The target is the RGS domain of mouse Regulator of G-protein signaling 18.

Target sequence: SFDKLLSHRDGVDAFTRFLKTEFSEENIEFWVACEDFKKCKEPQQIILKAKAIYEKFIQNDAPKEVNIDFHTKEVIAKSIAQPTLHSFDTAQSRVYQLMEHDSYKRFLKSETYLHLI

Starting binder: DELEREARKLMRELTKLAFDSSDDSPFVDDFYSEVRKARDEGGSLEEIIEKLKRAIEELEERIQ

A model of the two together, with the target as the first chain:
């Protein structure tokens, strides 16, 4: 399953390599960054990491902009001044769903995956 | 750089169109395969961008 693939370091690495061939590795990079973000315990760290994620993955013309709708971007933009550990949950879920229903299906047929198993 | 950024933008557009169509079409898979093959063979970013533009145009015609 996609959930199990992402639970293993080797699985994440292989899927990242596959997404690079499709110019879409920002999706898995964002997902991983959000998992790490949710481990933050210090308020200052939460603010700094949320801003870094927003600038790299969310704002318009971000260098690694992920594929989410305008409403989701706006909600995040309004929350970034006082972020919580849940600020990116909707976006993370959408990107996960996108990968699971699109890129993951192709990955399972790829040589990258076949060499992993 | 600018060509890499354009390629990523076009890939996001293609993926959005494919996902919104809610369709398992082998037709869409063929476009992704062409892009991957070009990348693996060391194709120029200009070539990859042209393949992406063509794929987007063909998918848009298909869903009309």
């Amino acid at each position: 399953s996609f959930d199990k693939l992402l639970s293993h370091r080797d699985g994440v690495d292989a899927f990242t390599r596959f997404l690079k061939t499709e110019f879409s590795e920002e999706n898995i990079e964002f997902w991983v960054a959000c998992e790490d973000f949710k481990k933050c315990k210090e308020p200052q760290q939460i603010i700094l990491k949320a801003k870094a994620i927003y600038e790299k993955f969310i704002q318009n013309d971000a260098p690694k902009e992920v594929n989410i709708d305008f409403h989701t971007k706006e909600v995040i933009a309004k929350s970034i001044a006082q972020p919580t550990l849940h600020s990116f949950d909707t976006a993370q879920s959408r990107v996960y769903q996108l990968m699971e229903h699109d890129s993951y299906k192709r990955f399972l047929k790829s040589e990258t995956y076949l060499h992993l198993i | 750089d600018e060509l890499e950024r354009e390629a990523r933008k076009l890939m996001r557009e293609l993926t959005k169109l494919a996902f919104d169509s809610s369709d398992d079409s082998p037709f869409v898979d063929d476009f992704y395969s062409e892009v991957r093959k070009a990348r693996d063979e060391g194709g120029s970013l200009e070539e990859i961008i042209e393949k992406l533009k063509r794929a987007i145009e063909e998918l848009e015609e298909r869903i009309q």

All structures and effects described here are computational predictions, and none has been confirmed by experiment.

The first binder mutant is R36S. On helix 2, R36 lies against target F18, T21 and E22, forming a salt bridge with E22 while close to the positive target R106. Binding is predicted to stay about the same, so the starting design remains the running best. The mutant cannot be placed with confidence, which makes this weak evidence that the arginine is dispensable.

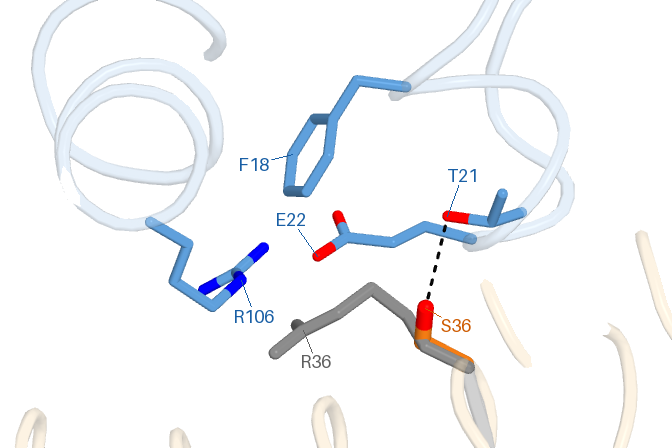
R36S near target F18, T21, E22 and R106, with the old side chain gray, the new one orange and target residues blue. Only one of the repeated predictions is pictured each time, with dashes for its possible hydrogen bonds; a bond that most other predictions lack is treated as absent in the text.

D24E lengthens a binder loop aspartate that pairs with target K105. Predicted binding is essentially unchanged, and the mutation is dropped. The glutamate finds no lasting partner, suggesting that the salt bridge contributes little.

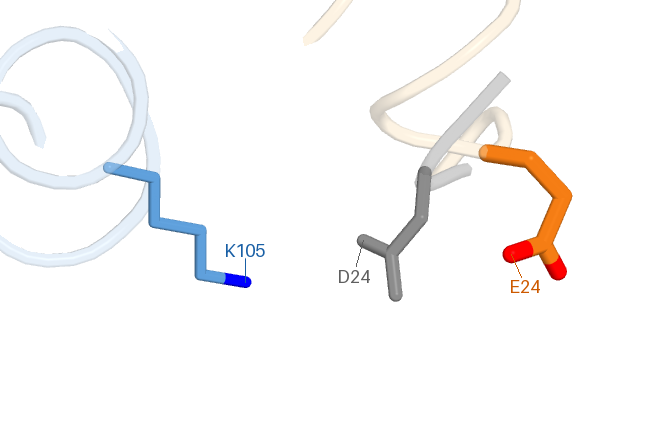
D24E with target K105.

R36A/K53E removes the arginine that meets target F18, T21 and E22, and reverses a helix 3 charge with no stable target contact. The pair is predicted to diminish binding and is discarded. Its pose is uncertain, so contacts cannot show which mutation is responsible.

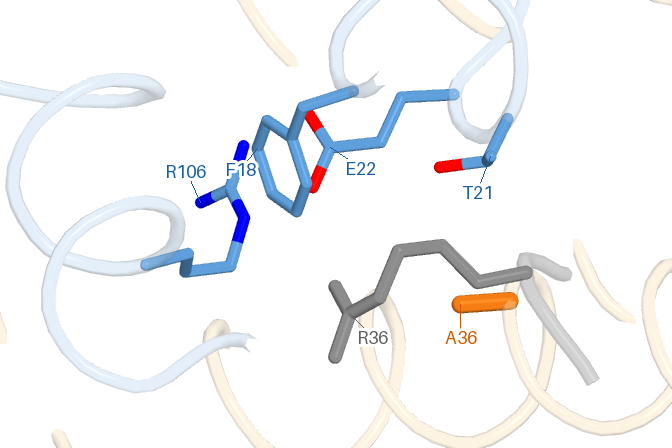
R36A with target F18, T21, E22 and R106.

A7I enlarges a helix 1 alanine that rests on target F23. It is predicted to boost binding slightly and becomes the running best. Isoleucine still meets F23 and may cover more of the hydrophobic ring. Elsewhere, binder Y32 gains a hydrogen bond to target D102, while binder M11 and L45 lose their packing against F23.

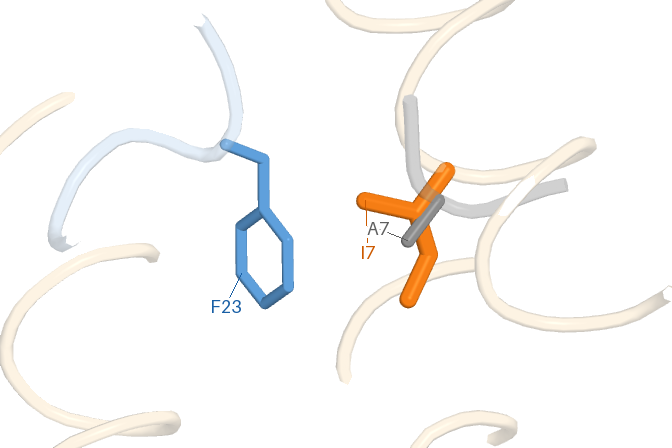
A7I with target F23.

I7V/K16Q/R36A alters the isoleucine on target F23, a helix 1 lysine near the like-charged target R94, and the arginine paired with target E22. This combination is predicted to diminish binding slightly and is not kept. Valine retains F23 and glutamine grazes target N67, R94 and L98, but alanine makes no lasting contact. Binder D29 also loses its salt bridge to target K109. These losses may outweigh any relief of charge repulsion.

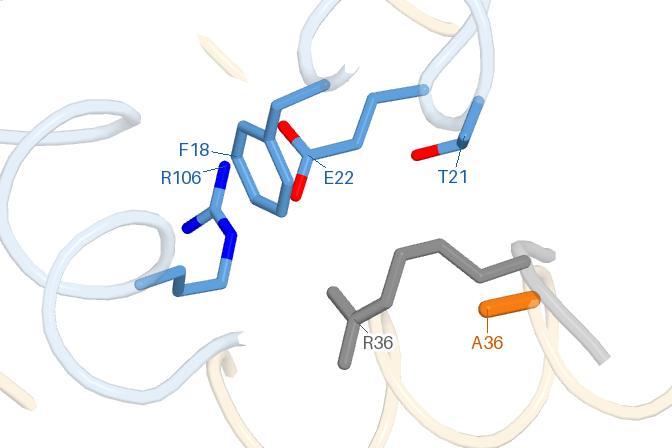
R36A beside target F18, T21, E22 and R106.

In R39K, the original helix 2 arginine hydrogen-bonds to the backbone of target K20 and leans on target T21 and F23. A slight boost in binding is predicted, and K39 joins the running best. Lysine preserves all these interactions, so they do not explain the gain, although binder F19 picks up packing against target Q97.

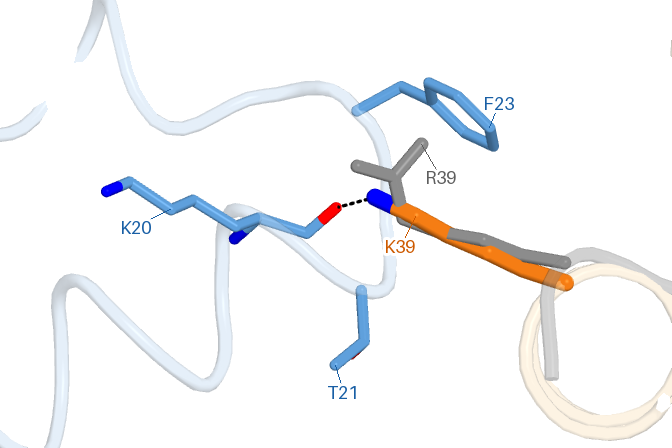
R39K with target K20, T21 and F23.

Y32Q replaces a helix 2 tyrosine lying against target R106. The mutation is predicted to diminish binding greatly, so tyrosine stays. No reliable pose emerges. An aromatic ring offers arginine a broad surface to lie on, and losing that surface is a plausible cause.

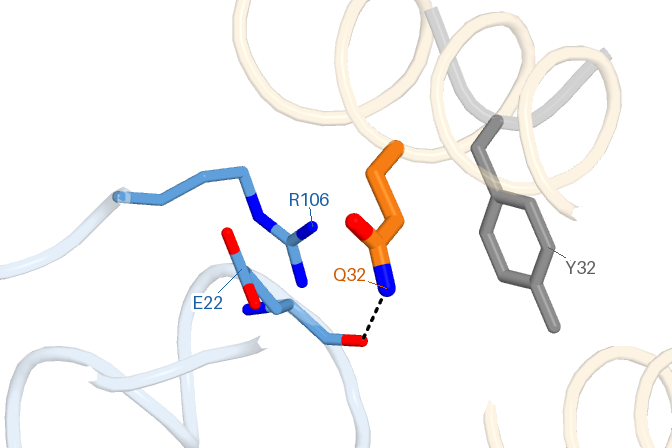
Y32Q with target E22 and R106, the old binder overlaid on the new pose.

D1N/R5L/K16Q changes two residues near the binder's N-terminus that lack stable contacts, plus the lysine near target R94. Together they are predicted to boost binding slightly, and all three are carried forward. N1 remains free, L5 brushes target P63, and Q16 brushes target N67. Removing a positive charge near R94 may help, but that change is not tested alone.

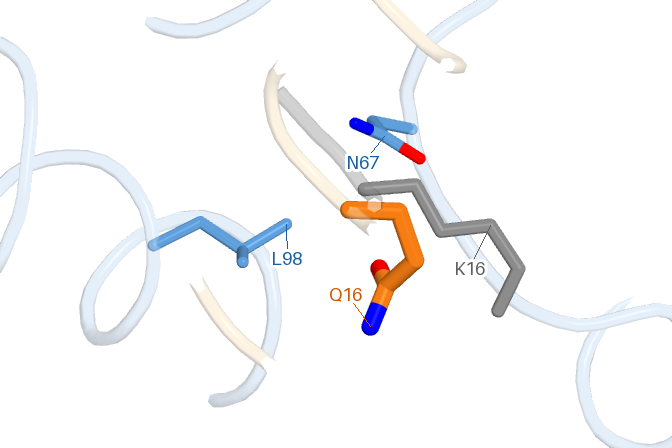
K16Q with target N67 and L98.

Next is R8K/T15N/Y32K. Binder R8, on helix 1, packs against target F23, hydrogen-bonds to its backbone and forms salt bridges with target E25 and E26. T15 grazes target N67 and D102, and Y32 meets target R106. The mutant is predicted to diminish binding and is set aside. K8 keeps the salt bridges but loses both interactions with F23, and N15 makes only glancing contact. K32 pairs with D102 but puts a positive charge against R106. Charge pairing alone may be a poor substitute for the original side chains, though their effects cannot be separated.

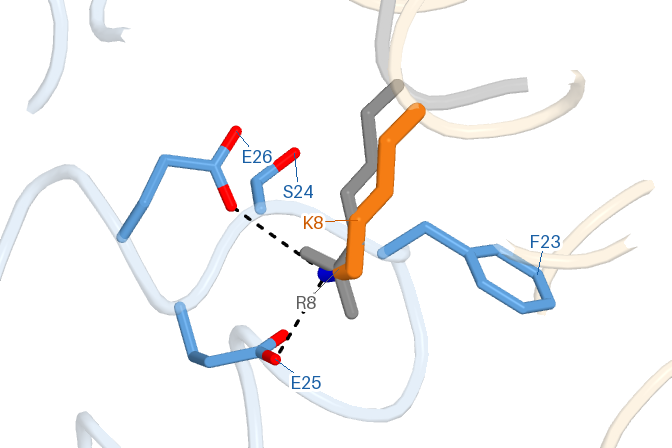
R8K with target F23, S24, E25 and E26.

I7V/G43K/E60R trims the isoleucine on target F23 and changes a loop glycine and a helix 3 glutamate, neither in steady contact. It is predicted to boost binding greatly and becomes the running best. Valine stays on F23, binder L45 returns to that ring, and binder L5 settles against target P63. K43 and R60 do not engage the target. Valine may leave its neighbours more room, but the added positive charge or an altered loop could also contribute.

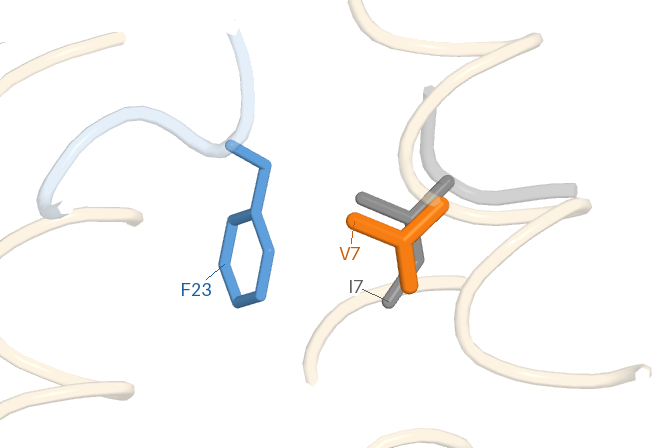
I7V with target F23.

L14Y/R36A combines a helix 1 site lacking stable contacts with the arginine spanning target F18, T21 and E22. Predicted binding is sharply diminished, and the running best stands. Y14 finds no partner, while A36 reaches only T21. The lost packing and E22 salt bridge are a likely cause, although the uncertain R36S mutant showed no such cost.

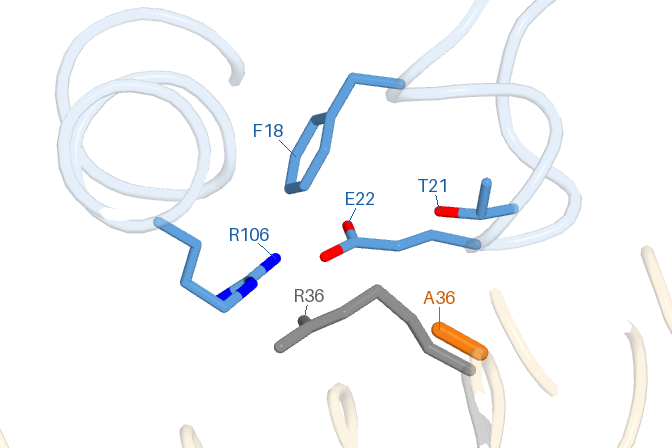
R36A shown with target F18, T21, E22 and R106.

D20E/R36A/S44P removes the same arginine contacts and changes two residues without steady partners, in helix 1 and a loop. This too is predicted to diminish binding greatly and is dropped. Alanine only skims target T21, and E20 and P44 remain unengaged. Binder K39 loses its packing on T21 and binder L45 leaves target F23, so the disturbance may extend beyond position 36.

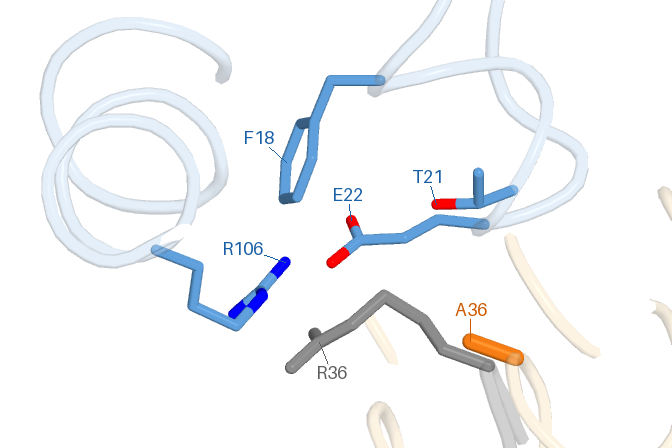
R36A alongside target F18, T21, E22 and R106.

L14Y/F19Y puts two tyrosines on helix 1, where L14 has no stable contact and F19 lies against target L98 and H101. The pair is predicted to boost binding slightly, and both enter the running best. Y14 stays unengaged and Y19 keeps only L98, so the contacts leave the gain unexplained. Since Y14 is tolerated here, R36A is the likelier source of the loss in L14Y/R36A.

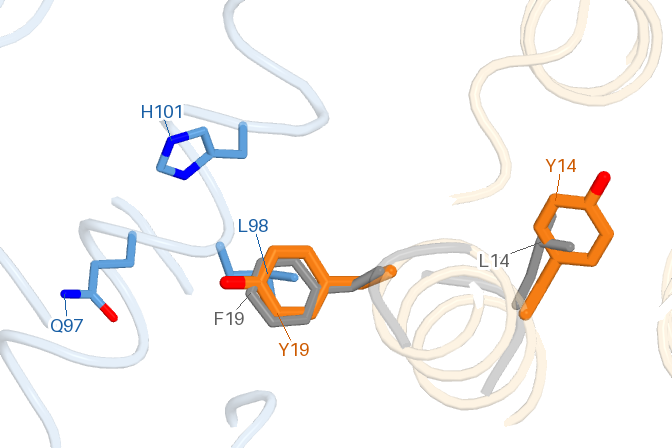
F19Y and L14Y with target Q97, L98 and H101.

Q16G removes a side chain that only grazes target N67. Binding is predicted to be greatly diminished, and glutamine is retained. Glycine still brushes N67, but binder T15 loses its packing on target L98, as does binder Y32 on target E22, while binder Y19 gains target R94 and H101. Glycine is a poor helix former and may loosen helix 1, shifting the interface.

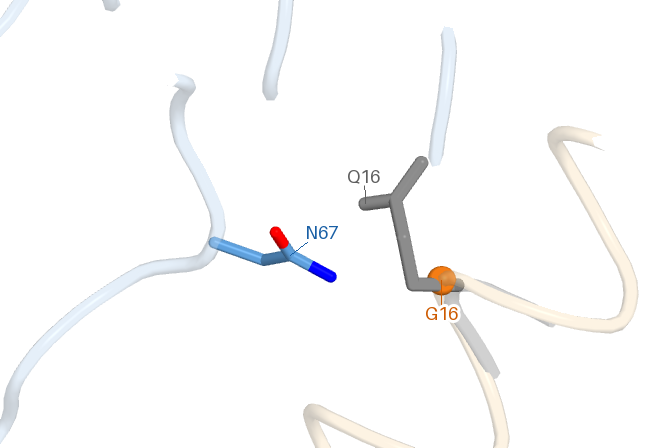
Q16G with target N67.

S33A/R36A/D40G changes three helix 2 residues, of which only R36 steadily engages the target, at F18, T21 and E22. The set is predicted to diminish binding and is not adopted. A36 touches only T21, and a new salt bridge from binder D29 to target R106 apparently fails to compensate. Glycine within the helix could add to the cost.

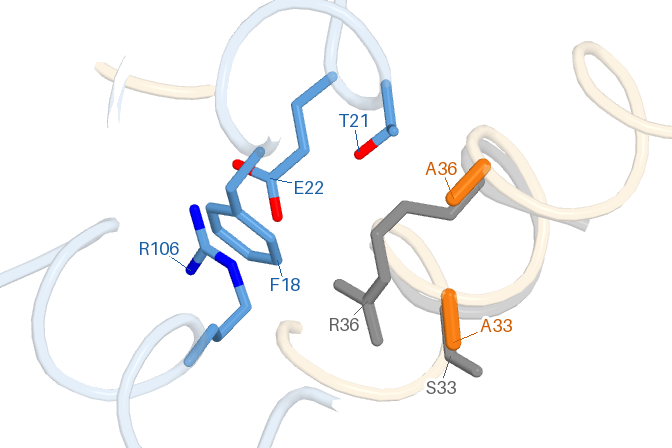
R36A and S33A with target F18, T21, E22 and R106.

L5Y/R8V/R12Y rewrites one face of helix 1. L5 lightly touches target P63, and R8 holds target F23, E25 and E26. R12 lies along target E65, V66 and N67, with a salt bridge to E65 and hydrogen bonds to its backbone and to N67. The mutant is predicted to diminish binding greatly and is discarded. Its placement is unreliable, but neither valine nor tyrosine can supply the positive charge that these glutamates probably favor.

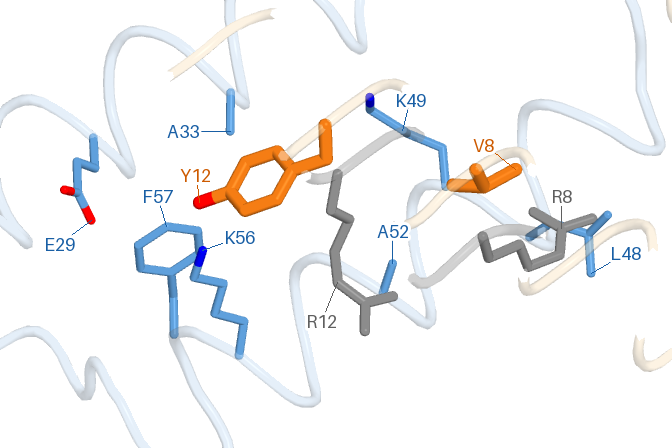
R12Y and R8V with target E29, A33, L48, K49, A52, K56 and F57, the old binder overlaid on the new pose.

The best design overall carries D1N/R5L/A7V/L14Y/K16Q/F19Y/R39K/G43K/E60R. These mutations are predicted to boost binding greatly over the start, and the interface is modelled with confidence.

Final binder: NELELEVRKLMREYTQLAYDSSDDSPFVDDFYSEVRKAKDEGKSLEEIIEKLKRAIEELRERIQ

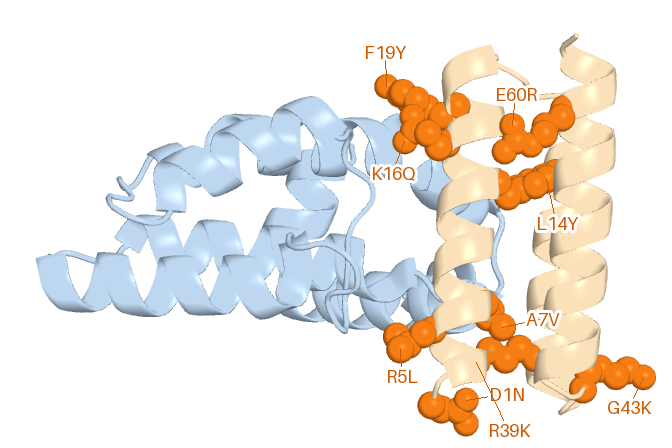
The final complex, with the target pale blue, the binder pale orange and side chains that differ from the start as orange spheres.

The predictions favor a binder that surrounds target F23 with aliphatic side chains, here V7, V35, L45 and I48. They also favor arginines at binder positions 8 and 12, which combine packing and backbone hydrogen bonds with salt bridges to target E25, E26 and E65. Arginine at 36, facing target E22, is the safest choice: every mutant with alanine there has weaker predicted binding, though always alongside other mutations, and the neutral serine result is doubtful. At binder position 39, lysine and arginine both reach the backbone of target K20, with lysine slightly preferred.

Around this core, the models favor tyrosine at binder position 32 against target R106, and accept either phenylalanine or tyrosine at 19 against target L98. Glutamine suits position 16, where it avoids a like charge near target R94. The predictions argue against replacing the interface arginines of helix 1, giving up the ring at 32, or placing glycine at 16, where a residue with little direct contact may still be needed to support the helix.